Client: What is the target, and how does the starting design sit on it?

Target, the Chlamydiota nucleoid-associated protein KDK50_01450 or one domain of it: MGSGFSKMKKQARLMQEQMQKAQDELKNLKVTGEAGNGLVKATVNGECKLVNISISPECVDPQDVEGLQDLLVAAFEDAYAKIDENSPMGDFSSSPLGSLPFGL

Starting design, a 78-residue minibinder: SEEEREAIRMARSFVAAIIRKVEEAKANAASEEEANQMVTLPVEDLVDISEEEAKMYGRPVLMGLRLLRRLREALANQ

This is the structural model for those sequences.
């Protein structure tokens, strides 16, 4: 029933699923930075790639490009700051499960 | 530097694409309320790049926007 060949195939499939799941988690980690009280929003993913920009037409004036540039910088900066807050490494040290391994 | 000049060029193109797409959305709107709604633009509409280059975009655009801000501030101090 538990031949070594069968266990090896099962282990390989599990590793493949874990790698796929890790890749999906990075792509699924999305944060949105805002500026101008919601006038500009920048969404980036866990790979630090820009995903999209949402923008209110009221802040888009072809004769005032500098204002739009400033809103975009603020939105990008907010998004990247939120990526740092959502780092999974920050949760381990304060996890209530950190003392769980049976008194070890 | 050459990297900084490229980043500025990318940032200017990025902003120009946003302006074009928003103006198109306003022109195609069926009502004044629709014309004032948020416009969501995927990165593919804002940058004409390959998938490999897209892996790096976000930070290069931000660098270009920051450089444009510094240039603007330097001119204002004169």
């Amino acid at each position: 029933m538990g031949s070594g060949f069968s266990k090896m195939k099962k282990q390989a499939r599990l590793m493949q699923e874990q790698m796929q799941k890790a890749q999906d988690e990075l792509k699924n980690l999305k944060v949105t930075g805002e500026a101008g009280n919601g006038l500009v929003k920048a969404t980036v993913n866990g790979e630090c790639k820009l995903v999209n920009i949402s923008i209110s037409p009221e802040c888009v004036d072809p004769q005032d490009v500098e204002g739009l540039q400033d809103l975009l910088v603020a939105a990008f900066e907010d998004a990247y700051a939120k990526i740092d807050e959502n780092s999974p490494m920050g949760d381990f040290s304060s996890s209530p499960l950190g003392s769980l391994p049976f008194g070890l | 530097s050459e990297e900084e000049r490229e980043a500025i060029r990318m940032a200017r193109s990025f902003v120009a694409a946003i302006i074009r797409k928003v103006e198109e959305a306003k022109a195609n709107a069926a009502s004044e309320e629709e014309a004032n709604q948020m416009v969501t633009l995927p990165v593919e509409d804002l940058v004409d790049i390959s998938e490999e280059e897209a892996k790096m975009y976000g930070r290069p655009v931000l660098m270009g926007l920051r450089l444009l801000r510094r240039l603007r501030e330097a001119l204002a101090n004169q």

Consultant: Every structure and outcome here is computed from modelled complexes rather than measured. Binder Val39, Leu41 and Val43 form backbone hydrogen bonds along a target strand, with Ile55, Ile53 and Val51 respectively. The binder's first helix lays Phe14, Ile18, Ile19 and Val22 over a hydrophobic patch that includes target Ile53, Val60 and Leu72. Its third helix follows the target helix bearing Phe76 and Tyr80, with binder Arg66 and Arg72 forming salt bridges.

Client: Characterise the binding outcome of mutating binder leucine 41 to lysine.

Consultant: Greatly impaired binding is predicted. Leu41 hydrogen bonds through its backbone to target Ile53, whereas the lysine variant has no reliable placement. Lysine keeps that backbone, so the likely problem is a charge in hydrophobic surroundings.

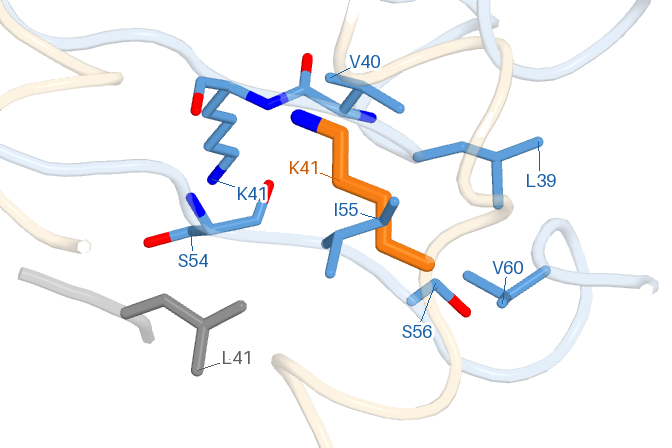
Leucine 41 to lysine, overlaid on the earlier pose near target Ile55 and Val60, with the old side chain gray, the new one orange and target residues blue. The close-ups each come from a single predicted structure, whose polar contacts are dashed; the discussion ignores those that don't recur across predictions.

Client: Verdict on glutamine 37 to glutamate with aspartate 48 to lysine?

Consultant: Neutral, as predicted. Both are in binder loops. Residue 37 only grazes target Ile55 and Pro57 in either form, and residue 48 makes no lasting contact, so the new charges probably find no partners.

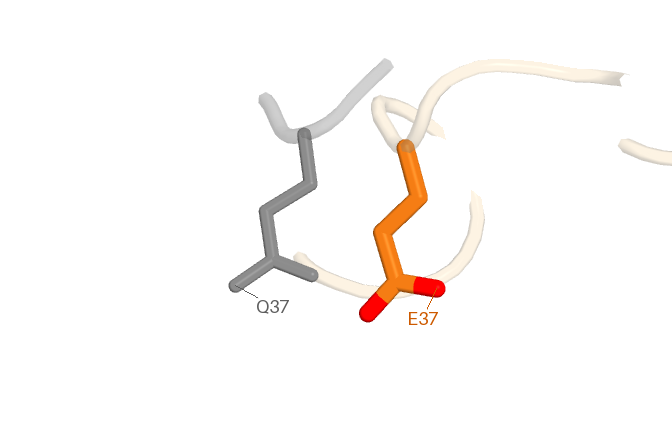
Glutamine 37 to glutamate, with no target residue near enough to draw.

Client: Classify the effect of alanine 54 to arginine on affinity: enhancing, neutral or detrimental?

Consultant: The computed effect is neutral. Ala54, in the binder's third helix, has no stable target contact, and arginine just brushes target Lys49, an unpromising partner for another positive charge.

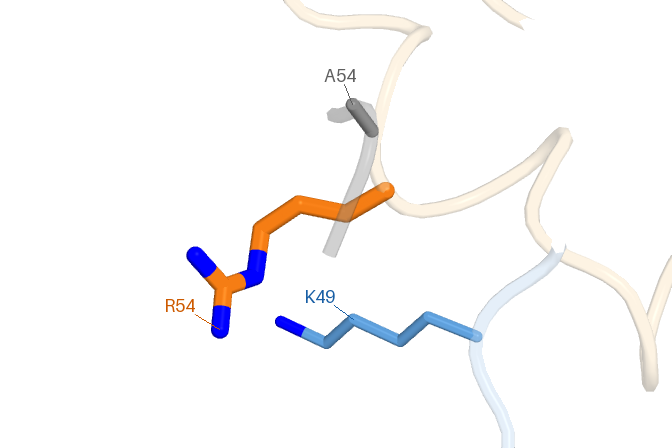
Alanine 54 to arginine beside target Lys49.

Client: How does binding respond to aspartate 48 to lysine with isoleucine 49 to leucine?

Consultant: It is predicted to be essentially unchanged. Neither loop position engages the target before or after. Binder Val15 gains contact with target Gln69, to no evident benefit.

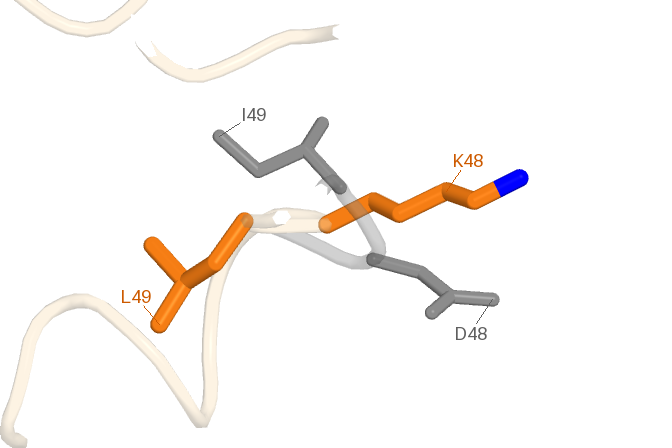
Aspartate 48 to lysine and isoleucine 49 to leucine, with no target residue within drawing range.

Client: Your verdict on valine 39 to alanine?

Consultant: Strongly detrimental in the prediction. Val39, on the binder's strand, bonds to the backbone of target Ile55 and rests against Pro57. With alanine, the complex cannot be modelled dependably. The branched side chain probably both favors the strand shape and fills space beside the proline.

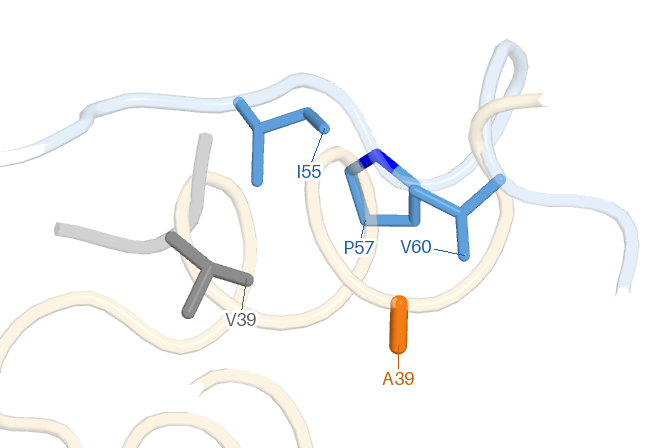
Valine 39 to alanine, overlaid on the earlier pose by target Ile55, Pro57 and Val60.

Client: How would you classify alanine 30 to proline with glutamine 37 to glutamate?

Consultant: Neutral for predicted affinity. Loop residue 30 stays clear of the target and apparently accepts proline's rigidity. Glu37 skims target Ile55 and Pro57 as glutamine does.

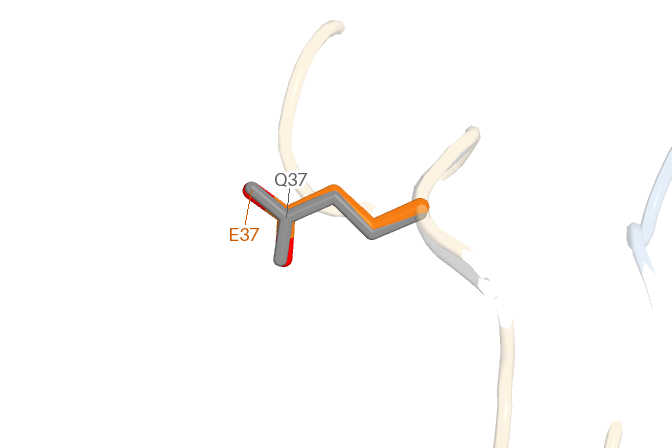
Glutamine 37 to glutamate, with no target residue close enough to show.

Client: Characterise the outcome of valine 61 to isoleucine.

Consultant: Binding is expected to stay about the same. Both residues lean from the third helix onto target Phe76, and the extra carbon finds no new partner.

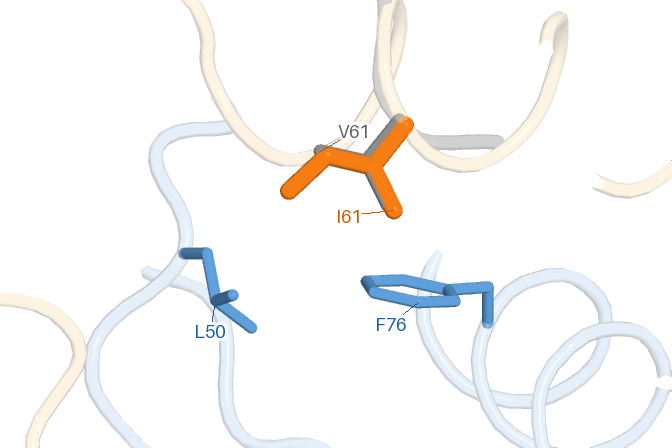
Valine 61 to isoleucine near target Leu50 and Phe76.

Client: Verdict on alanine 54 to glycine with leucine 62 to methionine?

Consultant: Predicted neutral. Residue 54 remains off the interface. Leu62, in the third helix, meets target Val73, Phe76 and Tyr80; methionine keeps the aromatic partners and trades Val73 for Glu77. A flexible hydrophobic chain seems to cover this surface about equally well.

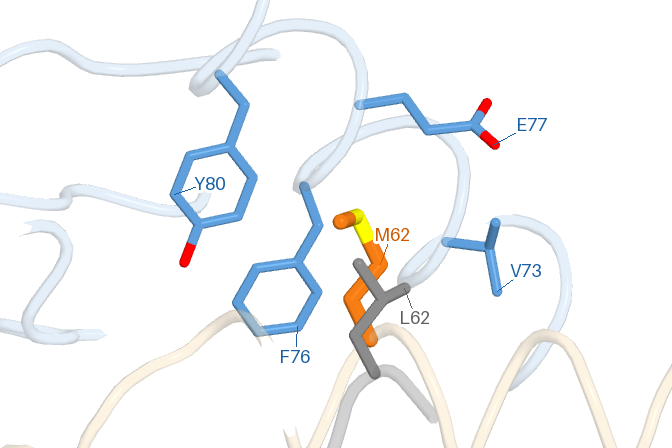
Leucine 62 to methionine among target Val73, Phe76, Glu77 and Tyr80.

Client: Is valine 43 to glutamine enhancing, neutral or detrimental?

Consultant: Neutral, by prediction. Just past the binder's strand, glutamine loses valine's packing against target Val51 but keeps the backbone bond to it and the contact with Leu50. The backbone may matter more than the side chain here.

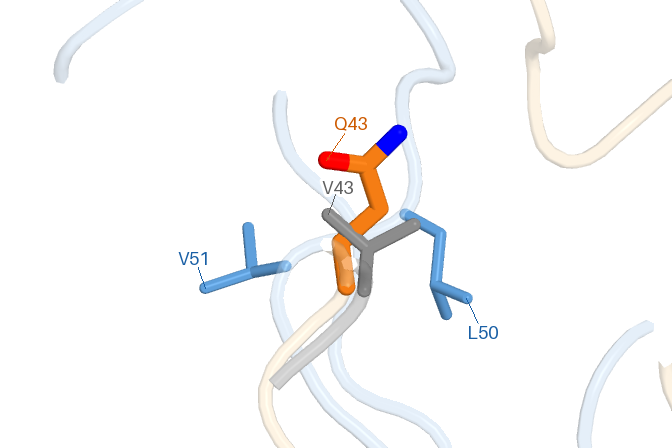
Valine 43 to glutamine beside target Leu50 and Val51.

Client: What is the binding outcome of valine 15 to tryptophan with arginine 59 to tryptophan?

Consultant: Severely impaired binding is predicted, and no credible pose emerges. In the running best, Val15 of the first helix lightly touches target Val65, Leu68, Gln69 and Leu72. Arg59 of the third lies against target Tyr80, with a hydrogen bond involving backbone. Either bulky ring could crowd the interface, but their effects cannot be separated.

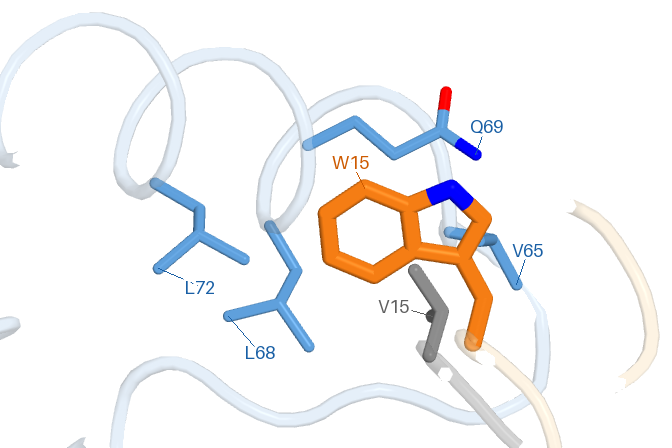
Valine 15 to tryptophan near target Val65, Leu68, Gln69 and Leu72.

Client: And the verdict on threonine 40 to valine with leucine 41 to methionine?

Consultant: Neutral in the model. Valine lacks threonine's hydroxyl, losing the hydrogen bond to target Ser54 and loosening contact with Asn52. Met41 keeps the backbone bond and nestles against target Ile53 and Ile55, while binder Phe14 loses target Leu72. Gains and losses may cancel. Set beside the lysine result, this suggests position 41 needs an uncharged, hydrophobic chain.

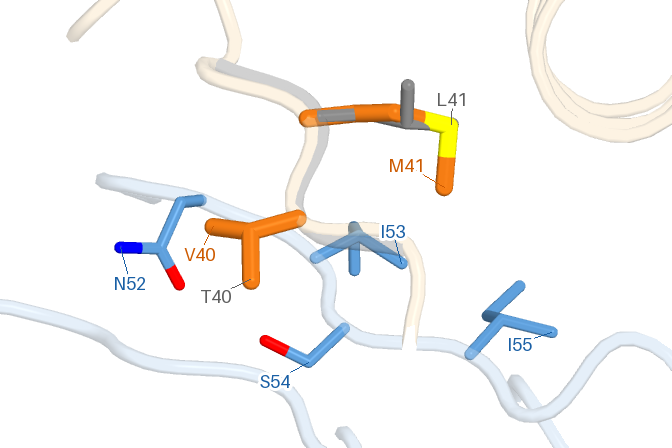
Threonine 40 to valine and leucine 41 to methionine along target Asn52, Ile53, Ser54 and Ile55.

Client: Classify isoleucine 19 to serine with alanine 54 to tyrosine.

Consultant: The predicted effect is neutral. In the first helix, small, polar serine gives up most of isoleucine's contact with target Val60 and Leu68, while Tyr54 reaches target Leu50. One mutation may offset the other, or neither may matter much.

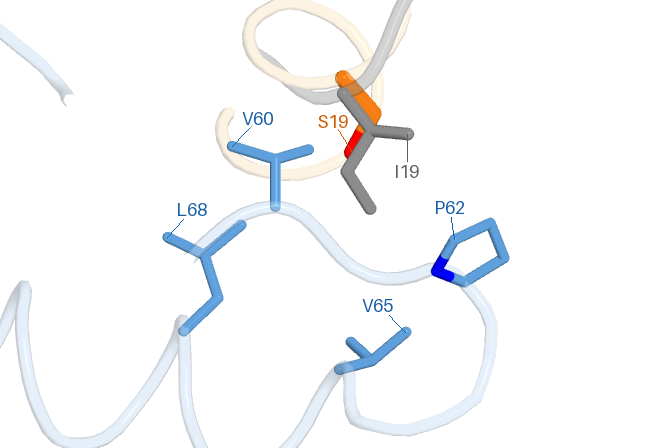
Isoleucine 19 to serine near target Val60, Pro62, Val65 and Leu68.

Client: Characterise the outcome of glutamate 3 to alanine with glutamate 4 to alanine.

Consultant: Improved binding is predicted, and this variant becomes the running best. Both positions lie early in the first helix, away from the target before and after. Binder Val15 gains target Gln69 and Phe14 loses Leu72, but both shifts also occur in neutral variants, so contacts don't explain the gain. Removing negative charge might help against the target's acidic helix.

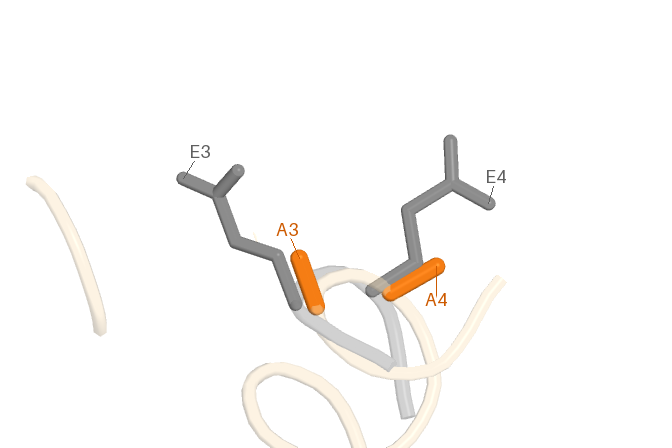
Glutamates 3 and 4 to alanine, with no target residue near enough to draw.

Client: Verdict on glutamine 37 to glutamate with isoleucine 49 to leucine, on that background?

Consultant: Predicted neutral, so neither is kept. Residue 37 still grazes target Ile55 and Pro57, and binder residue 49 stays out of contact. Binder Phe14 recovers target Leu72 without apparent benefit.

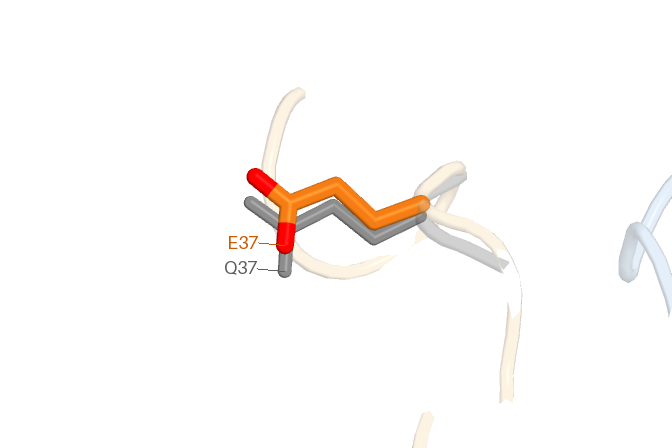
Glutamine 37 to glutamate, with no target residue within drawing range.

Client: How do you classify alanine 35 to tyrosine?

Consultant: Highly detrimental to predicted affinity. Ala35, in the binder's second helix, only just reaches target Pro57, and with tyrosine no trustworthy complex forms. The slight contact may mark a tight space that cannot hold a ring.

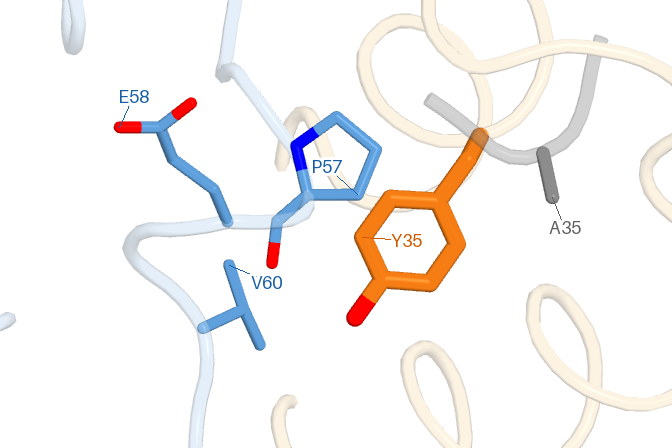
Alanine 35 to tyrosine, overlaid on the earlier pose by target Pro57, Glu58 and Val60.

Client: What happens to binding with proline 60 to aspartate?

Consultant: It is predicted to improve greatly, making this the running best, with both alanines retained. Neither residue at this third-helix position holds a target contact. Elsewhere, binder Tyr57 gains target Leu50 and Phe14 regains Leu72, while binder Val15 and Leu46 lose target Leu68 and Ile53 respectively. The effect looks indirect: proline lacks the backbone NH used in helical hydrogen bonds, so replacing it may let the helix settle better.

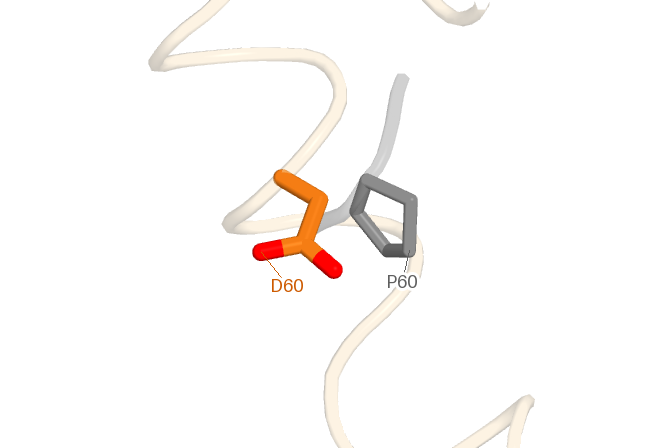
Proline 60 to aspartate, with no target residue close enough to show.

Client: Verdict on glycine 58 to tryptophan?

Consultant: Detrimental, as computed. Gly58, in the third helix, sits lightly against target Leu50, Phe76 and Tyr80. Tryptophan presses on target Lys49 and Leu50, but binder Tyr57 loses Leu50, and Arg59 loses both its packing and its hydrogen bond with target Tyr80. The ring probably displaces its neighbors.

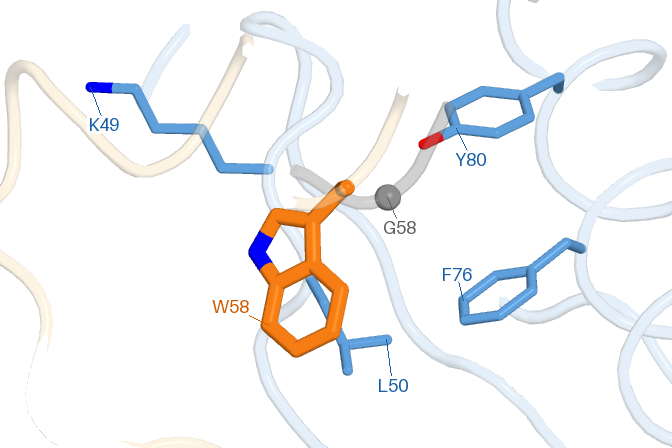
Glycine 58 to tryptophan among target Lys49, Leu50, Phe76 and Tyr80.

Client: Classify leucine 65 to valine with leucine 67 to asparagine.

Consultant: Strongly detrimental to expected affinity. Leu65 reaches from the third helix to target Gln69, Leu72, Val73 and Phe76; shorter valine keeps only Val73. Binder Phe14 and Tyr57 also lose target Leu72 and Leu50, though Leu46 regains Ile53. Lost packing is the likely cause, but Asn67, which like Leu67 stays off the target, could also destabilize the helix.

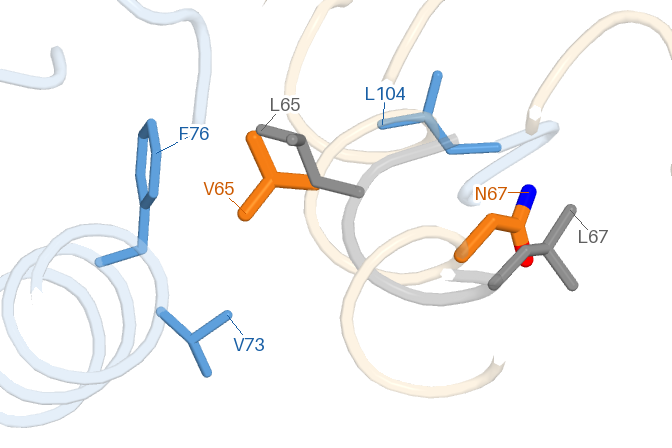
Leucine 65 to valine and leucine 67 to asparagine, with the old binder overlaid on the new pose near target Val73, Phe76 and Leu104.

Client: Characterise the outcome of glycine 58 to proline with arginine 72 to glutamate.

Consultant: Greatly impaired binding is predicted. Binder Arg72 forms salt bridges with target Glu66 and Asp70 and a hydrogen bond with Gln69; glutamate loses these and puts a like charge near Glu66. Pro58 makes broader contact than glycine, including target Val44, Leu50 and Phe76, and binder Met56 gains a backbone bond to Leu50. However, binder Tyr57 shifts from target Leu50 to Lys49, and Leu65 loses target Leu72 and Phe76. Repulsion and a distorted helix are both plausible, and neither mutation can be singled out.

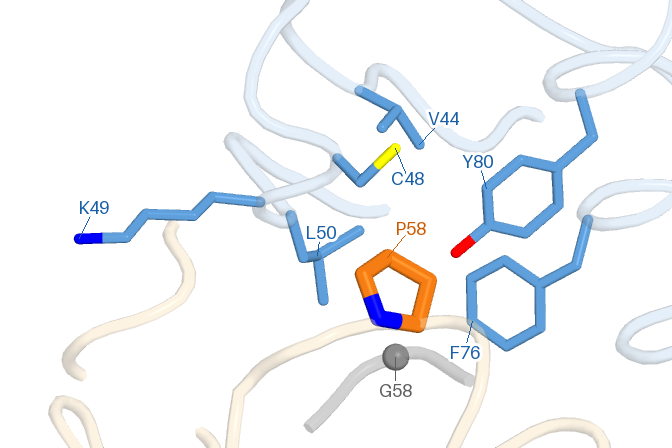
Glycine 58 to proline among target Val44, Cys48, Lys49, Leu50, Phe76 and Tyr80.

Client: Which design is best overall?

Consultant: The one combining glutamates 3 and 4 to alanine with proline 60 to aspartate. It is predicted to bind far better than the start, with a confidently modelled interface that now includes a salt bridge from binder Glu51 to target Lys49.

Final design: SEAAREAIRMARSFVAAIIRKVEEAKANAASEEEANQMVTLPVEDLVDISEEEAKMYGRDVLMGLRLLRRLREALANQ

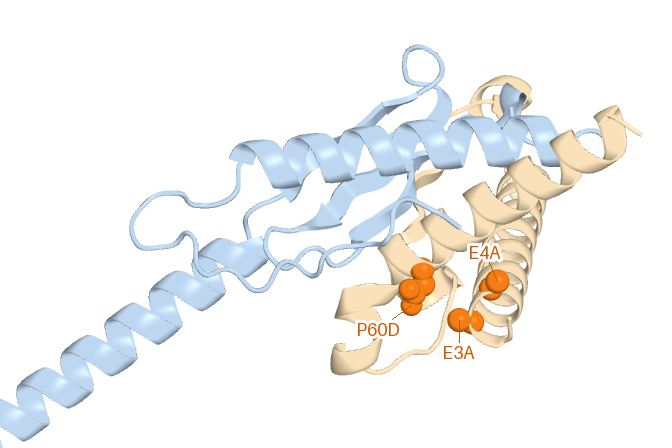
The final complex, with the target pale blue, the binder pale orange and side chains that differ from the start as orange spheres.

Client: So what does this target want from a binder?

Consultant: The predictions favor backbone pairing along target Val51 to Ile55, supported by a branched valine at binder position 39 and leucine or methionine at 41. They favor hydrophobic cover over target Leu50, Leu72, Val73 and Phe76, supplied by binder Phe14, Ile18, Val61, Leu62 and Leu65, with similar side chains tolerated at 61 and 62. Binder Arg66 and Arg72 complement target Glu77, Glu66 and Asp70, and Arg59 lies against target Tyr80.

They also favor small residues at binder positions 35 and 58, aspartate over proline at 60, and alanines over the glutamate pair at 3 and 4, so positions off the interface count too. They disfavor lysine at 41, alanine at 39 and large rings at 35 or 58. Tryptophan at 15 or 59, a shorter chain at 65 and an acid at 72 also look worth avoiding, though each appears only alongside another mutation.